The target is a stress responsive A/B barrel domain protein from Christensenella, or possibly one domain of it.

Target sequence: MVRHIILWNIREEIAGVERVRVKEAMKRELEGLRGKIDGLLELEVVTRPLPSCNADVMLKSVFTDAQALADYIVHPEHKRVGQEFVRPVVCNRMCMDYEE

Starting nanobody, numbered sequentially along the chain: QVQLVESGGGLVQPGGSLRLSCAASGSIFFLSNHGWYRQAPGKQRELVAHISSDGSTNYADSVKGRFTISRDNAKNTVYLQMNSLKPEDTAVYYCNERRNIYDDDSYRVIDGRDSWGQGTQVTVSS

Structure prediction before any mutation:
């Protein structure tokens, strides 16, 4: 199995209640990919880190293998969610993919 | 999918008022630019009013002082208040949303994309 972990910050120009709203939209739309993409086994978005954290949002996901992850990256539904709900609001992307 | 749904059109006498609404979904509303366009029979679609993501507004000369564009970010809705309506304002009114397209790797803006509503008819007639 392959685990895919992403950490982001929300862009600084997004303030107040809009920061909460964009995080919840990210969670809703990314988790909505469950059941739509072959080889995607688990996907969770964490939006409420403890105060000690310097990241704002985490994606954690599990794939059957590296090919399934590669197919996910180019999948039309994943691309749509990325363009509409993620890229407009995030910065400082960190990615860790690993075998388990 | 981005969806834009207009409402509030209808038949009104000259000098009357109407308020158009456009409910948006499928994108991050407060980061987008919005506009109202209109198209009369046999004419090209023309800009009526525009509101940028920062709240700046622009109007066609023919509607200045009579029409006001506004939006409510909490409701993901754009409005067009139309006062002192004239027969020349008769048209189908369309809501527009323009949003950025981002590069996959750099996350820089590389283009823009328009989405359009289905339109709502406004008829100003005695």
């Amino acid at each position: 199995m392959v685990r895919h972990i992403i950490l982001w910050n929300i862009r600084e120009e997004i303030a107040g209640v809009e920061r909460v709203r964009v995080k919840e939209a990210m969670k809703r739309e990314l988790e909505g990919l469950r059941g739509k993409i072959d080889g995607l086994l688990e996907l969770e978005v964490v939006t409420r880190p403890l105060p000690s954290c310097n990241a704002d949002v985490m994606l954690k996901s599990v794939f059957t293998d590296a090919q399934a992850l590669a197919d996910y990256i180019v999948h039309p539904e994943h691309k749509r969610v990325g363009q509409e709900f993620v890229r407009p609001v995030v910065c400082n992307r960190m990615c860790m993919d690993y075998e388990e | 999918q981005v969806q834009l749904v207009e409402s509030g059109g209808g038949l009104v006498q000259p000098g009357g008022s109407l308020r158009l609404s456009c409910a948006a979904s499928g994108s991050i509303f407060f980061l987008s630019n919005h506009g109202w366009y209109r198209q009369a029979p046999g004419k090209q679609r023309e800009l009526v009013a525009h509101i940028s993501s920062d709240g700046s507004t622009n109007y066609a000369d023919s509607v200045k002082g009579r029409f006001t564009i506004s939006r409510d970010n909490a409701k993901n809705t754009v409005y067009l208040q139309m006062n002192s309506l004239k027969p020349e304002d008769t048209a189908v009114y369309y809501c527009n949303e323009r949003r950025n397209i981002y590069d996959d790797d750099s996350y820089r803006v590389i283009d823009g994309r328009d989405s359009w509503g289905q339109g709502t008819q406004v008829t100003v007639s005695s």

Every structure and every effect on binding described here comes from computation, not experiment.

## Mutant 1: G26L/F30L/R99Y/Y102W

In the binder's CDR1, Gly26 grazes target Glu84 and Phe85, while Phe30 packs against target Ile14, Glu18 and Val22. In CDR3, Arg99 forms a salt bridge with target Glu84, and Tyr102 rests on target Arg87 and Pro88 and makes a backbone hydrogen bond to Gln83. What these four edits do to predicted binding is weaken it, so the starting design remains the baseline. No reliable pose emerges, and no one edit can be blamed.

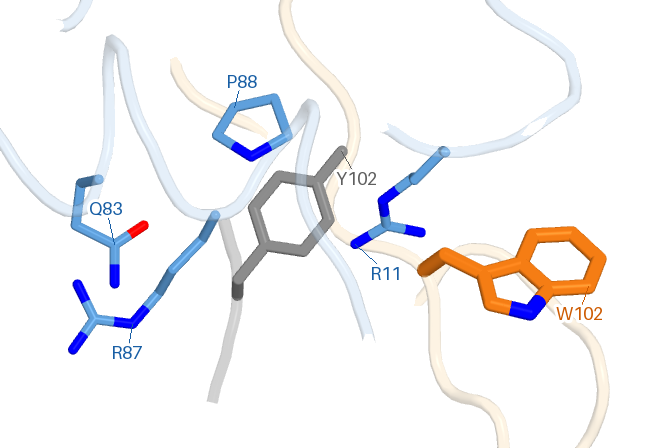
Y102W, overlaid on the earlier pose near target Gln83, Arg87 and Pro88, with the old side chain gray, the new one orange and target residues blue. Each close-up shows one of several predicted models, with close polar atoms joined by dashes; the text follows the consensus of the predictions, so the two can differ.

## Mutant 2: F30D/D103N/D104S/R113P

Along with Phe30, three CDR3 residues change: Asp103 brushes target Arg87, Asp104 forms a salt bridge with it, and Arg113 brushes target Glu84. The set renders the binder less potent in the prediction, with no dependable pose. Putting a carboxylate near target Val22 and Glu18 could be costly, as could losing the salt bridge.

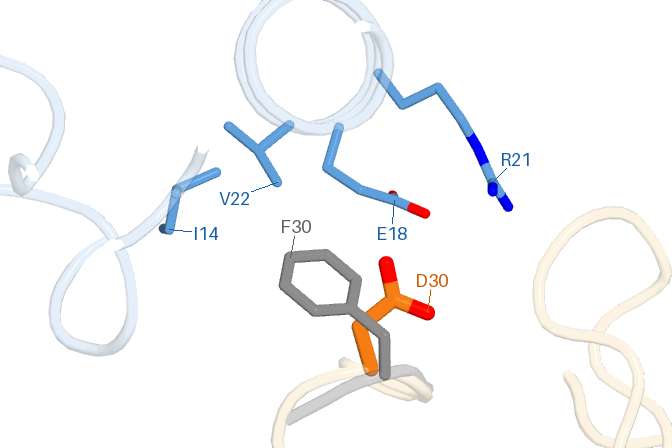
F30D, overlaid on the earlier pose beside target Ile14, Glu18 and Val22.

## Mutant 3: Y107T

The binder's Tyr107, in CDR3, lies against target Arg87 and Val90. With Y107T, predicted binding comes out weaker than for the baseline. The pose is uncertain, perhaps because threonine cannot cover the same loop surface and nothing else compensates.

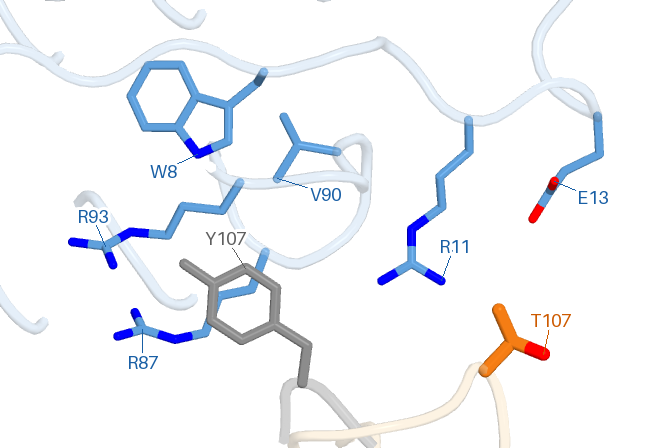
Y107T, overlaid on the earlier pose near target Arg87, Val90 and Arg93.

## Mutant 4: Y107E

The same tyrosine, lying on target Arg87 and Val90, now becomes glutamate. What Y107E does to modelled binding is weaken it. The complex cannot be placed with confidence. A negative charge near an arginine apparently does not make up for the ring's packing.

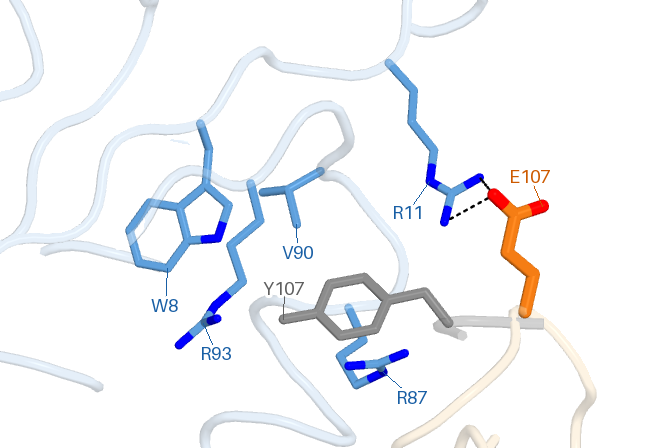
Y107E near target Arg11, Arg87, Val90 and Arg93.

## Mutant 5: L31Y

The binder's Leu31, in CDR1, packs against target Pro88. L31Y renders the binder less potent at binding the target, as computed. No trustworthy pose results, and tyrosine may be too long or too polar for this spot.

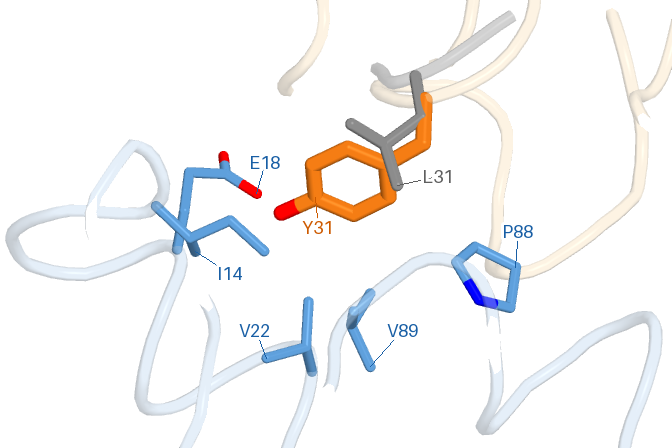
L31Y near target Val22, Pro88 and Val89.

## Mutant 6: I28F

Ile28, also in the binder's CDR1, packs only against target Phe85. With I28F, predicted binding comes out stronger, and this mutant becomes the baseline.

The ring reaches target Val22, Ala25 and Val89 as well as Phe85. It probably fills a hydrophobic patch, between two helices and a loop, that isoleucine only partly covers. Binder Ser27 settles onto target Glu84 and Phe85, and binder Asp104 adds a backbone hydrogen bond to target Arg87. The gain comes even though binder Arg99 lets go of target Glu84.

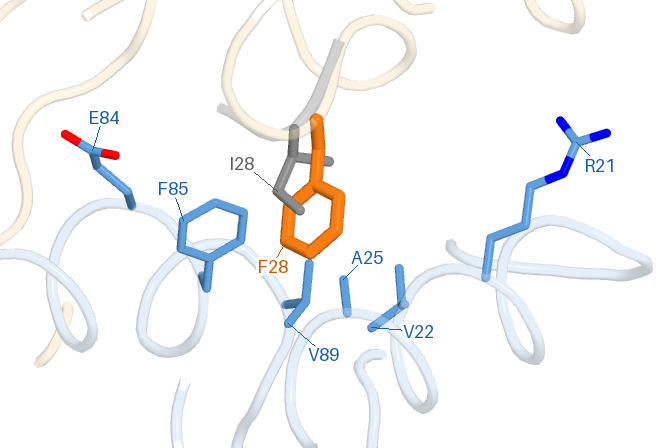
I28F among target Val22, Ala25, Phe85 and Val89.

## Mutant 7: F28S

Serine replaces the binder's new Phe28, which sits on target Val22, Ala25, Phe85 and Val89. What F28S does to predicted binding is weaken it greatly. No credible pose remains. A small polar side chain would leave the patch uncovered, which suggests that nonpolar bulk here anchors the binder.

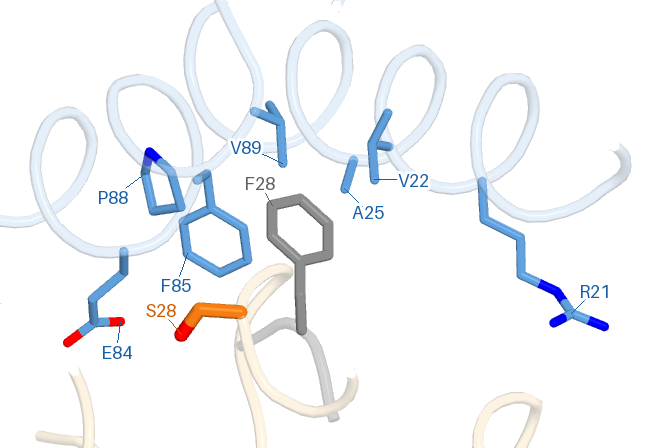
F28S facing target Val22, Ala25, Phe85 and Val89.

## Mutant 8: I101Y

The binder's Ile101, in CDR3, only skims target Gln83. I101Y renders the binder more potent in the prediction, and the edit joins I28F in the baseline.

Tyrosine packs against target Gln83, plausibly because a flat ring offers that side chain a broad face. Binder Arg99 regains its salt bridge to target Glu84. Meanwhile, binder Ser27 loses its packing on target Glu84 and Phe85, and binder Tyr102 its packing on Gln83.

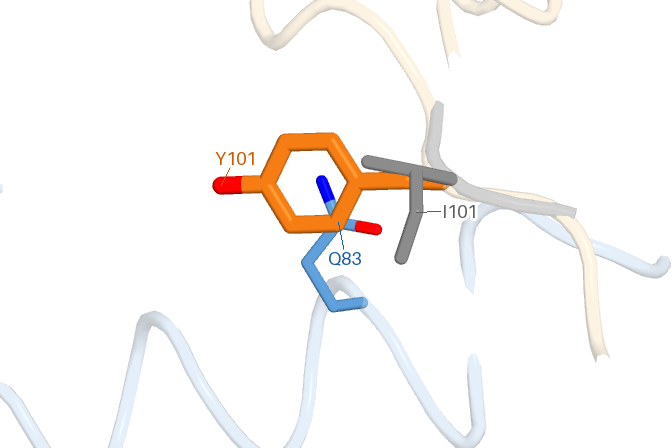
I101Y beside target Gln83.

## Mutant 9: R99F

The binder's Arg99 both packs against target Glu84 and pairs with its charge. With R99F, computed binding comes out weaker than for the baseline.

Phenylalanine contacts target Glu84 and Pro88, and binder Ser27 gains packing and a hydrogen bond at Glu84. However, the salt bridge goes, as do binder Tyr102's hydrogen bond to target Gln83 and binder Tyr107's packing on target Arg87. With this version of CDR3, the losses seem to outweigh the gains.

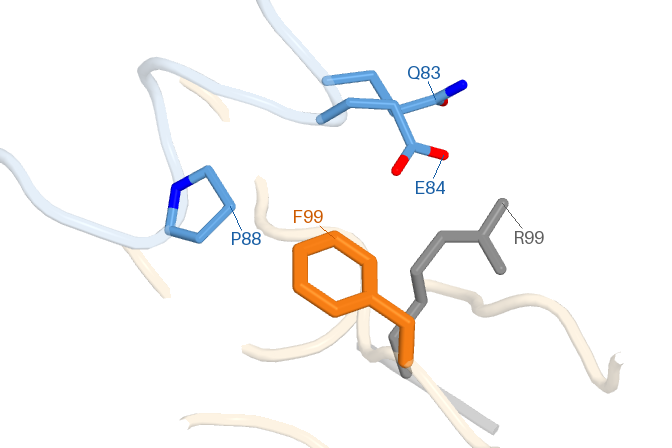
R99F near target Gln83, Glu84 and Pro88.

## Mutant 10: R99S/Y101I/Y102Q/D104S

These binder residues form a run of CDR3 contacts: Arg99 with target Glu84, Tyr101 with Gln83, Tyr102 with Gln83, Arg87 and Pro88, and Asp104 with Arg87. What the edits do to expected binding is weaken it sharply. The pose is unresolved. Removing two rings and two charges likely strips away too much, though their separate costs are unknown.

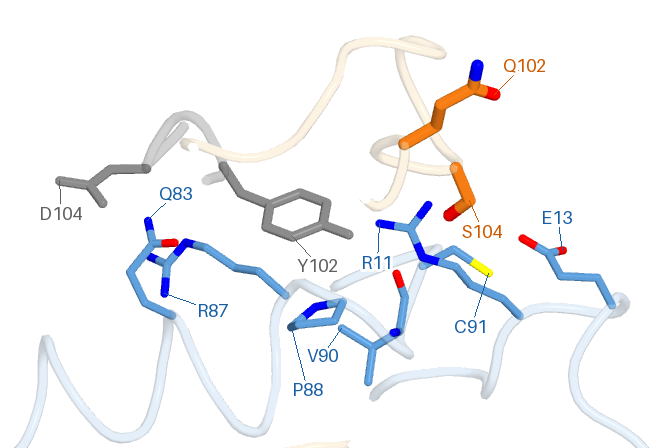
Y102Q/D104S, overlaid on the earlier pose near target Gln83, Arg87 and Pro88.

## Mutant 11: Y102F

This edit removes only the hydroxyl of binder Tyr102, which rests on target Arg87 and Pro88 and makes a backbone hydrogen bond to Gln83. Y102F renders the binder less potent, as modelled.

Phenylalanine keeps those contacts and adds packing on target Gln83. At target Glu84, binder Arg99 drops away and binder Gln1 gains a backbone hydrogen bond. The local contacts do not explain the decline.

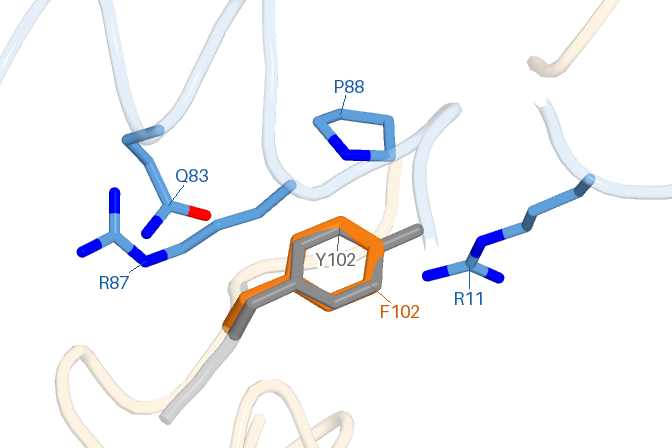
Y102F near target Arg11, Gln83, Arg87 and Pro88.

## Mutant 12: V109P

The binder's Val109, in CDR3, has no lasting contact with the target. With V109P, predicted binding comes out weaker than for the baseline.

Proline makes no steady contact either. Binder Asp104 gains a salt bridge to target Lys79 and binder Tyr107 a hydrogen bond to target Arg93, while binder Arg99 loses target Glu84. Proline restricts the backbone, so it may act by reshaping the loop.

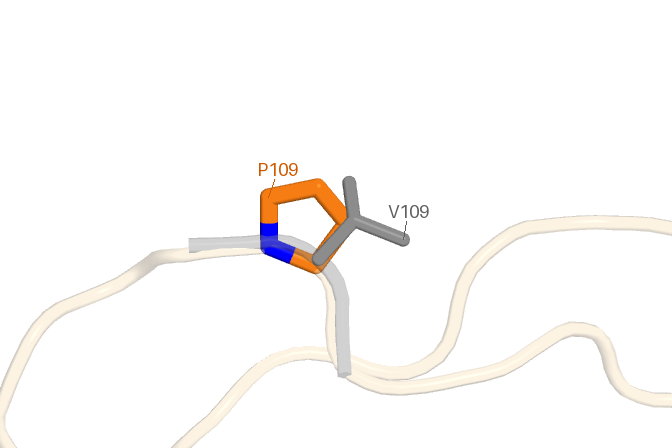
V109P, with no target residue close enough to be drawn.

## Mutant 13: L31Q

Glutamine replaces binder Leu31, which contacts target Pro88. What L31Q does to predicted binding is weaken it severely. No convincing pose is found. Since glutamine is close to leucine in size and tyrosine also fares poorly, this position probably needs a compact, nonpolar side chain.

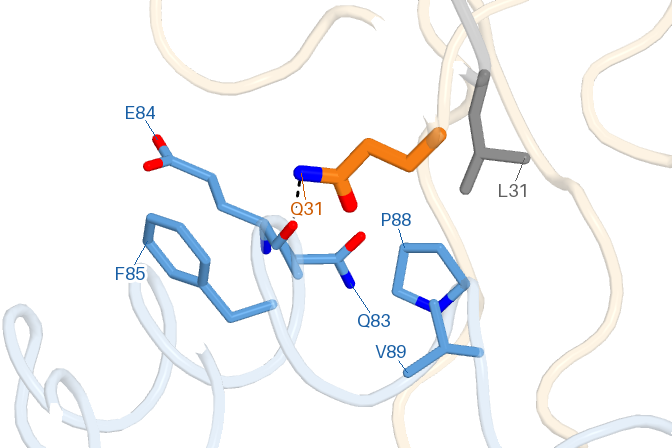
L31Q near target Phe85, Pro88 and Val89.

## Mutant 14: Y101L

The binder's Tyr101 packs against target Gln83. Y101L renders the binder less potent in the computation. Leucine scarcely reaches Gln83, much like the original isoleucine, suggesting that the ring's reach and shape matter more than hydrophobicity alone.

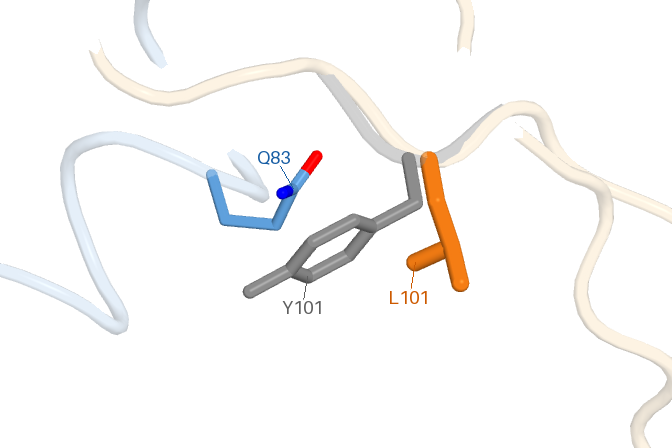
Y101L beside target Gln83.

## Mutant 15: Y107G

Glycine removes the side chain that binder Tyr107 lays on target Arg87 and Val90. With Y107G, modelled binding comes out far weaker than for the baseline.

Glycine only brushes target Arg87. Binder Asp104 moves its salt bridge from target Arg87 to Lys79, and at target Glu84 binder Arg99 is lost while Gln1 gains a backbone hydrogen bond. Lost packing and a more flexible loop may both contribute.

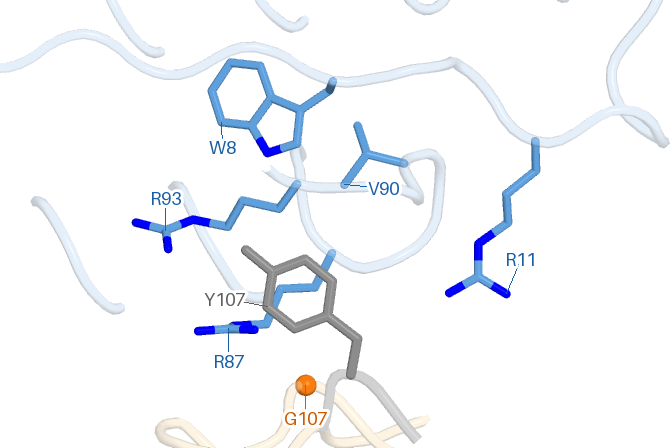
Y107G near target Arg87, Val90 and Arg93.

## Mutant 16: F30W

In the current baseline, binder Phe30 packs against target Glu18 and Val22. What F30W does to computed binding is weaken it.

Tryptophan keeps both contacts, reaches target Ile14 and hydrogen bonds to Glu18. At target Glu84, binder Gln1 and Ser27 gain hydrogen bonds, but Arg99 loses its hold. The larger ring may shift the binder unfavorably; extra contacts do not guarantee a better prediction.

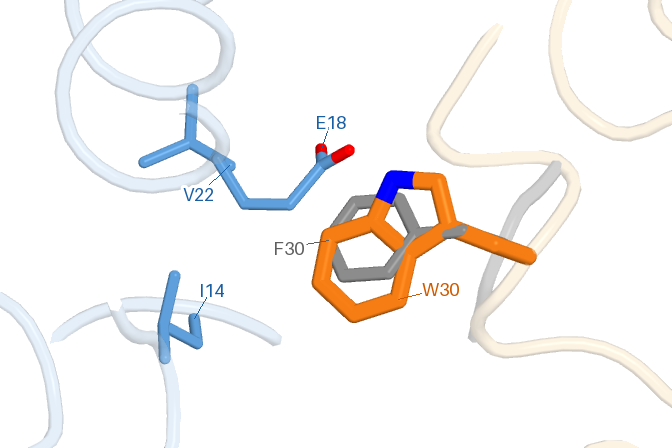
F30W against target Ile14, Glu18 and Val22.

## Mutant 17: F28L/R98D/R99L/Y101V

Binder Phe28 covers the patch around target Phe85, Arg99 pairs with target Glu84, and Tyr101 lies on target Gln83. Binder Arg98 has no stable target contact. The edits render the binder much less potent in the prediction, without a reliable pose. Losing both rings fits the earlier results at positions 28 and 101, but the charge changes could matter too.

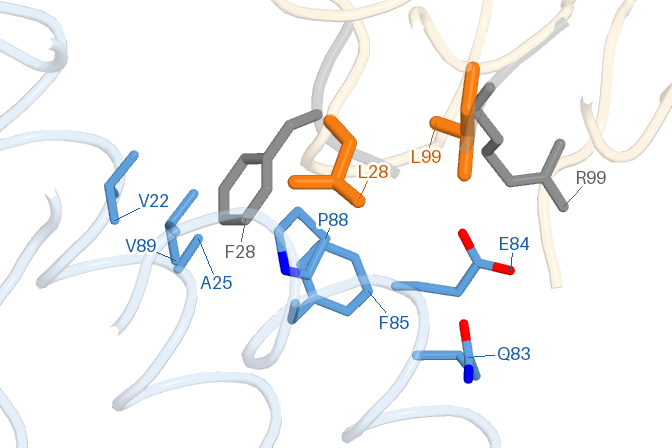
F28L/R99L, overlaid on the earlier pose near target Val22, Glu84, Phe85 and Pro88.

## Mutant 18: S27D/L31F/Y102F/Y107P

Binder Ser27 grazes target Glu84 and Phe85, Leu31 meets target Pro88, and Tyr102 and Tyr107 both pack on target Arg87. With these edits, expected binding comes out far weaker than for the baseline. The pose is again uncertain. Y102F is already unfavorable alone, and binder Asp27 could repel target Glu84, but no cause is isolated.

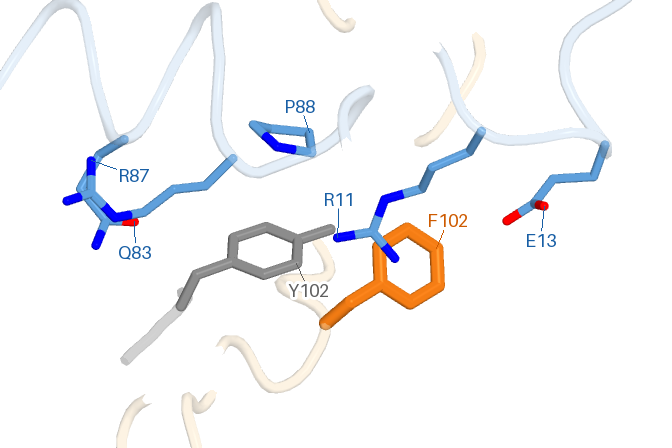
Y102F, overlaid on the earlier pose near target Gln83, Arg87 and Pro88.

## Mutant 19: R99F/N100P/D104N/Y107I

All four edits lie in the binder's CDR3. Arg99 and Asp104 form salt bridges with target Glu84 and Arg87 respectively, Asn100 has no steady contact, and Tyr107 lies on target Arg87 and Val90. What the set does to predicted binding is strengthen it, and all four edits enter the baseline.

Binder Phe99 packs on target Glu84 and Pro88, Pro100 brushes target Gln83 and Pro88, and Asn104 hydrogen bonds to target Arg87. Binder Ile107 has no lasting contact, but Ser106 packs on target Arg87 and Val90. Binder Ser27 gains a hydrogen bond to target Glu84 and packing there and on Phe85, while binder Tyr102 loses its bond to target Gln83.

R99F is unfavorable alone, as are the other replacements of Tyr107, so the edits probably depend on one another. Pro100 might favor a different loop shape, but no single edit can be credited.

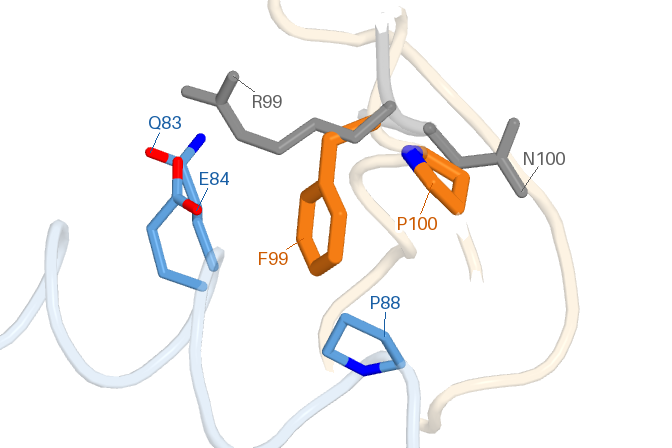
R99F/N100P near target Gln83, Glu84 and Pro88.

## The resulting design

The best design overall carries I28F/R99F/N100P/I101Y/D104N/Y107I. It is predicted to bind far better than the starting nanobody, with moderate confidence in the modelled interface.

Final sequence: QVQLVESGGGLVQPGGSLRLSCAASGSFFFLSNHGWYRQAPGKQRELVAHISSDGSTNYADSVKGRFTISRDNAKNTVYLQMNSLKPEDTAVYYCNERFPYYDNDSIRVIDGRDSWGQGTQVTVSS

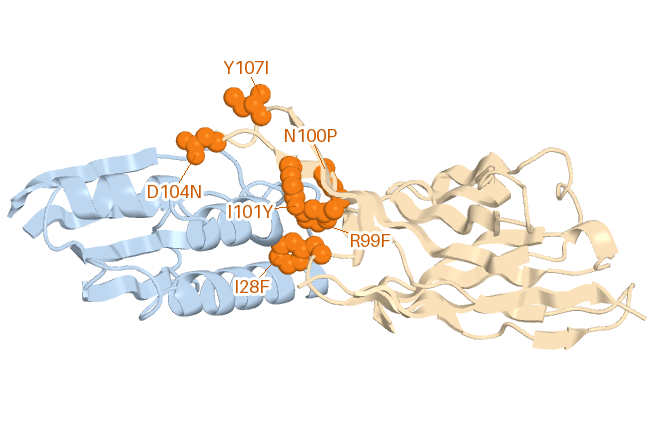
The whole final complex, with the target pale blue, the binder pale orange and side chains that differ from the start as orange spheres.

## What the target asks of a binder

In CDR1, the predictions favor nonpolar side chains of well-matched size: Phe28 on target Val22, Ala25, Phe85 and Val89, Phe30 on target Ile14, Glu18 and Val22, and Leu31 on target Pro88. They disfavor serine at 28, tryptophan at 30, and glutamine or tyrosine at 31.

In CDR3, they favor Tyr101 against target Gln83 and Glu84 over an aliphatic residue, and Tyr102 against target Arg11, Arg87 and Pro88 over phenylalanine. Target Glu84 ends up with hydrogen bonds from binder Ser27 and Tyr101 and a salt bridge from Arg113. Target Arg87 and Val90 are covered by binder Tyr107 or, in the final loop, by Ser106, with Asn104 bonding to Arg87.

The predictions argue against proline at binder position 109 and against replacing Arg99 or Tyr107 alone. Phe99 and Ile107 are favored only in the combination that includes Pro100 and Asn104.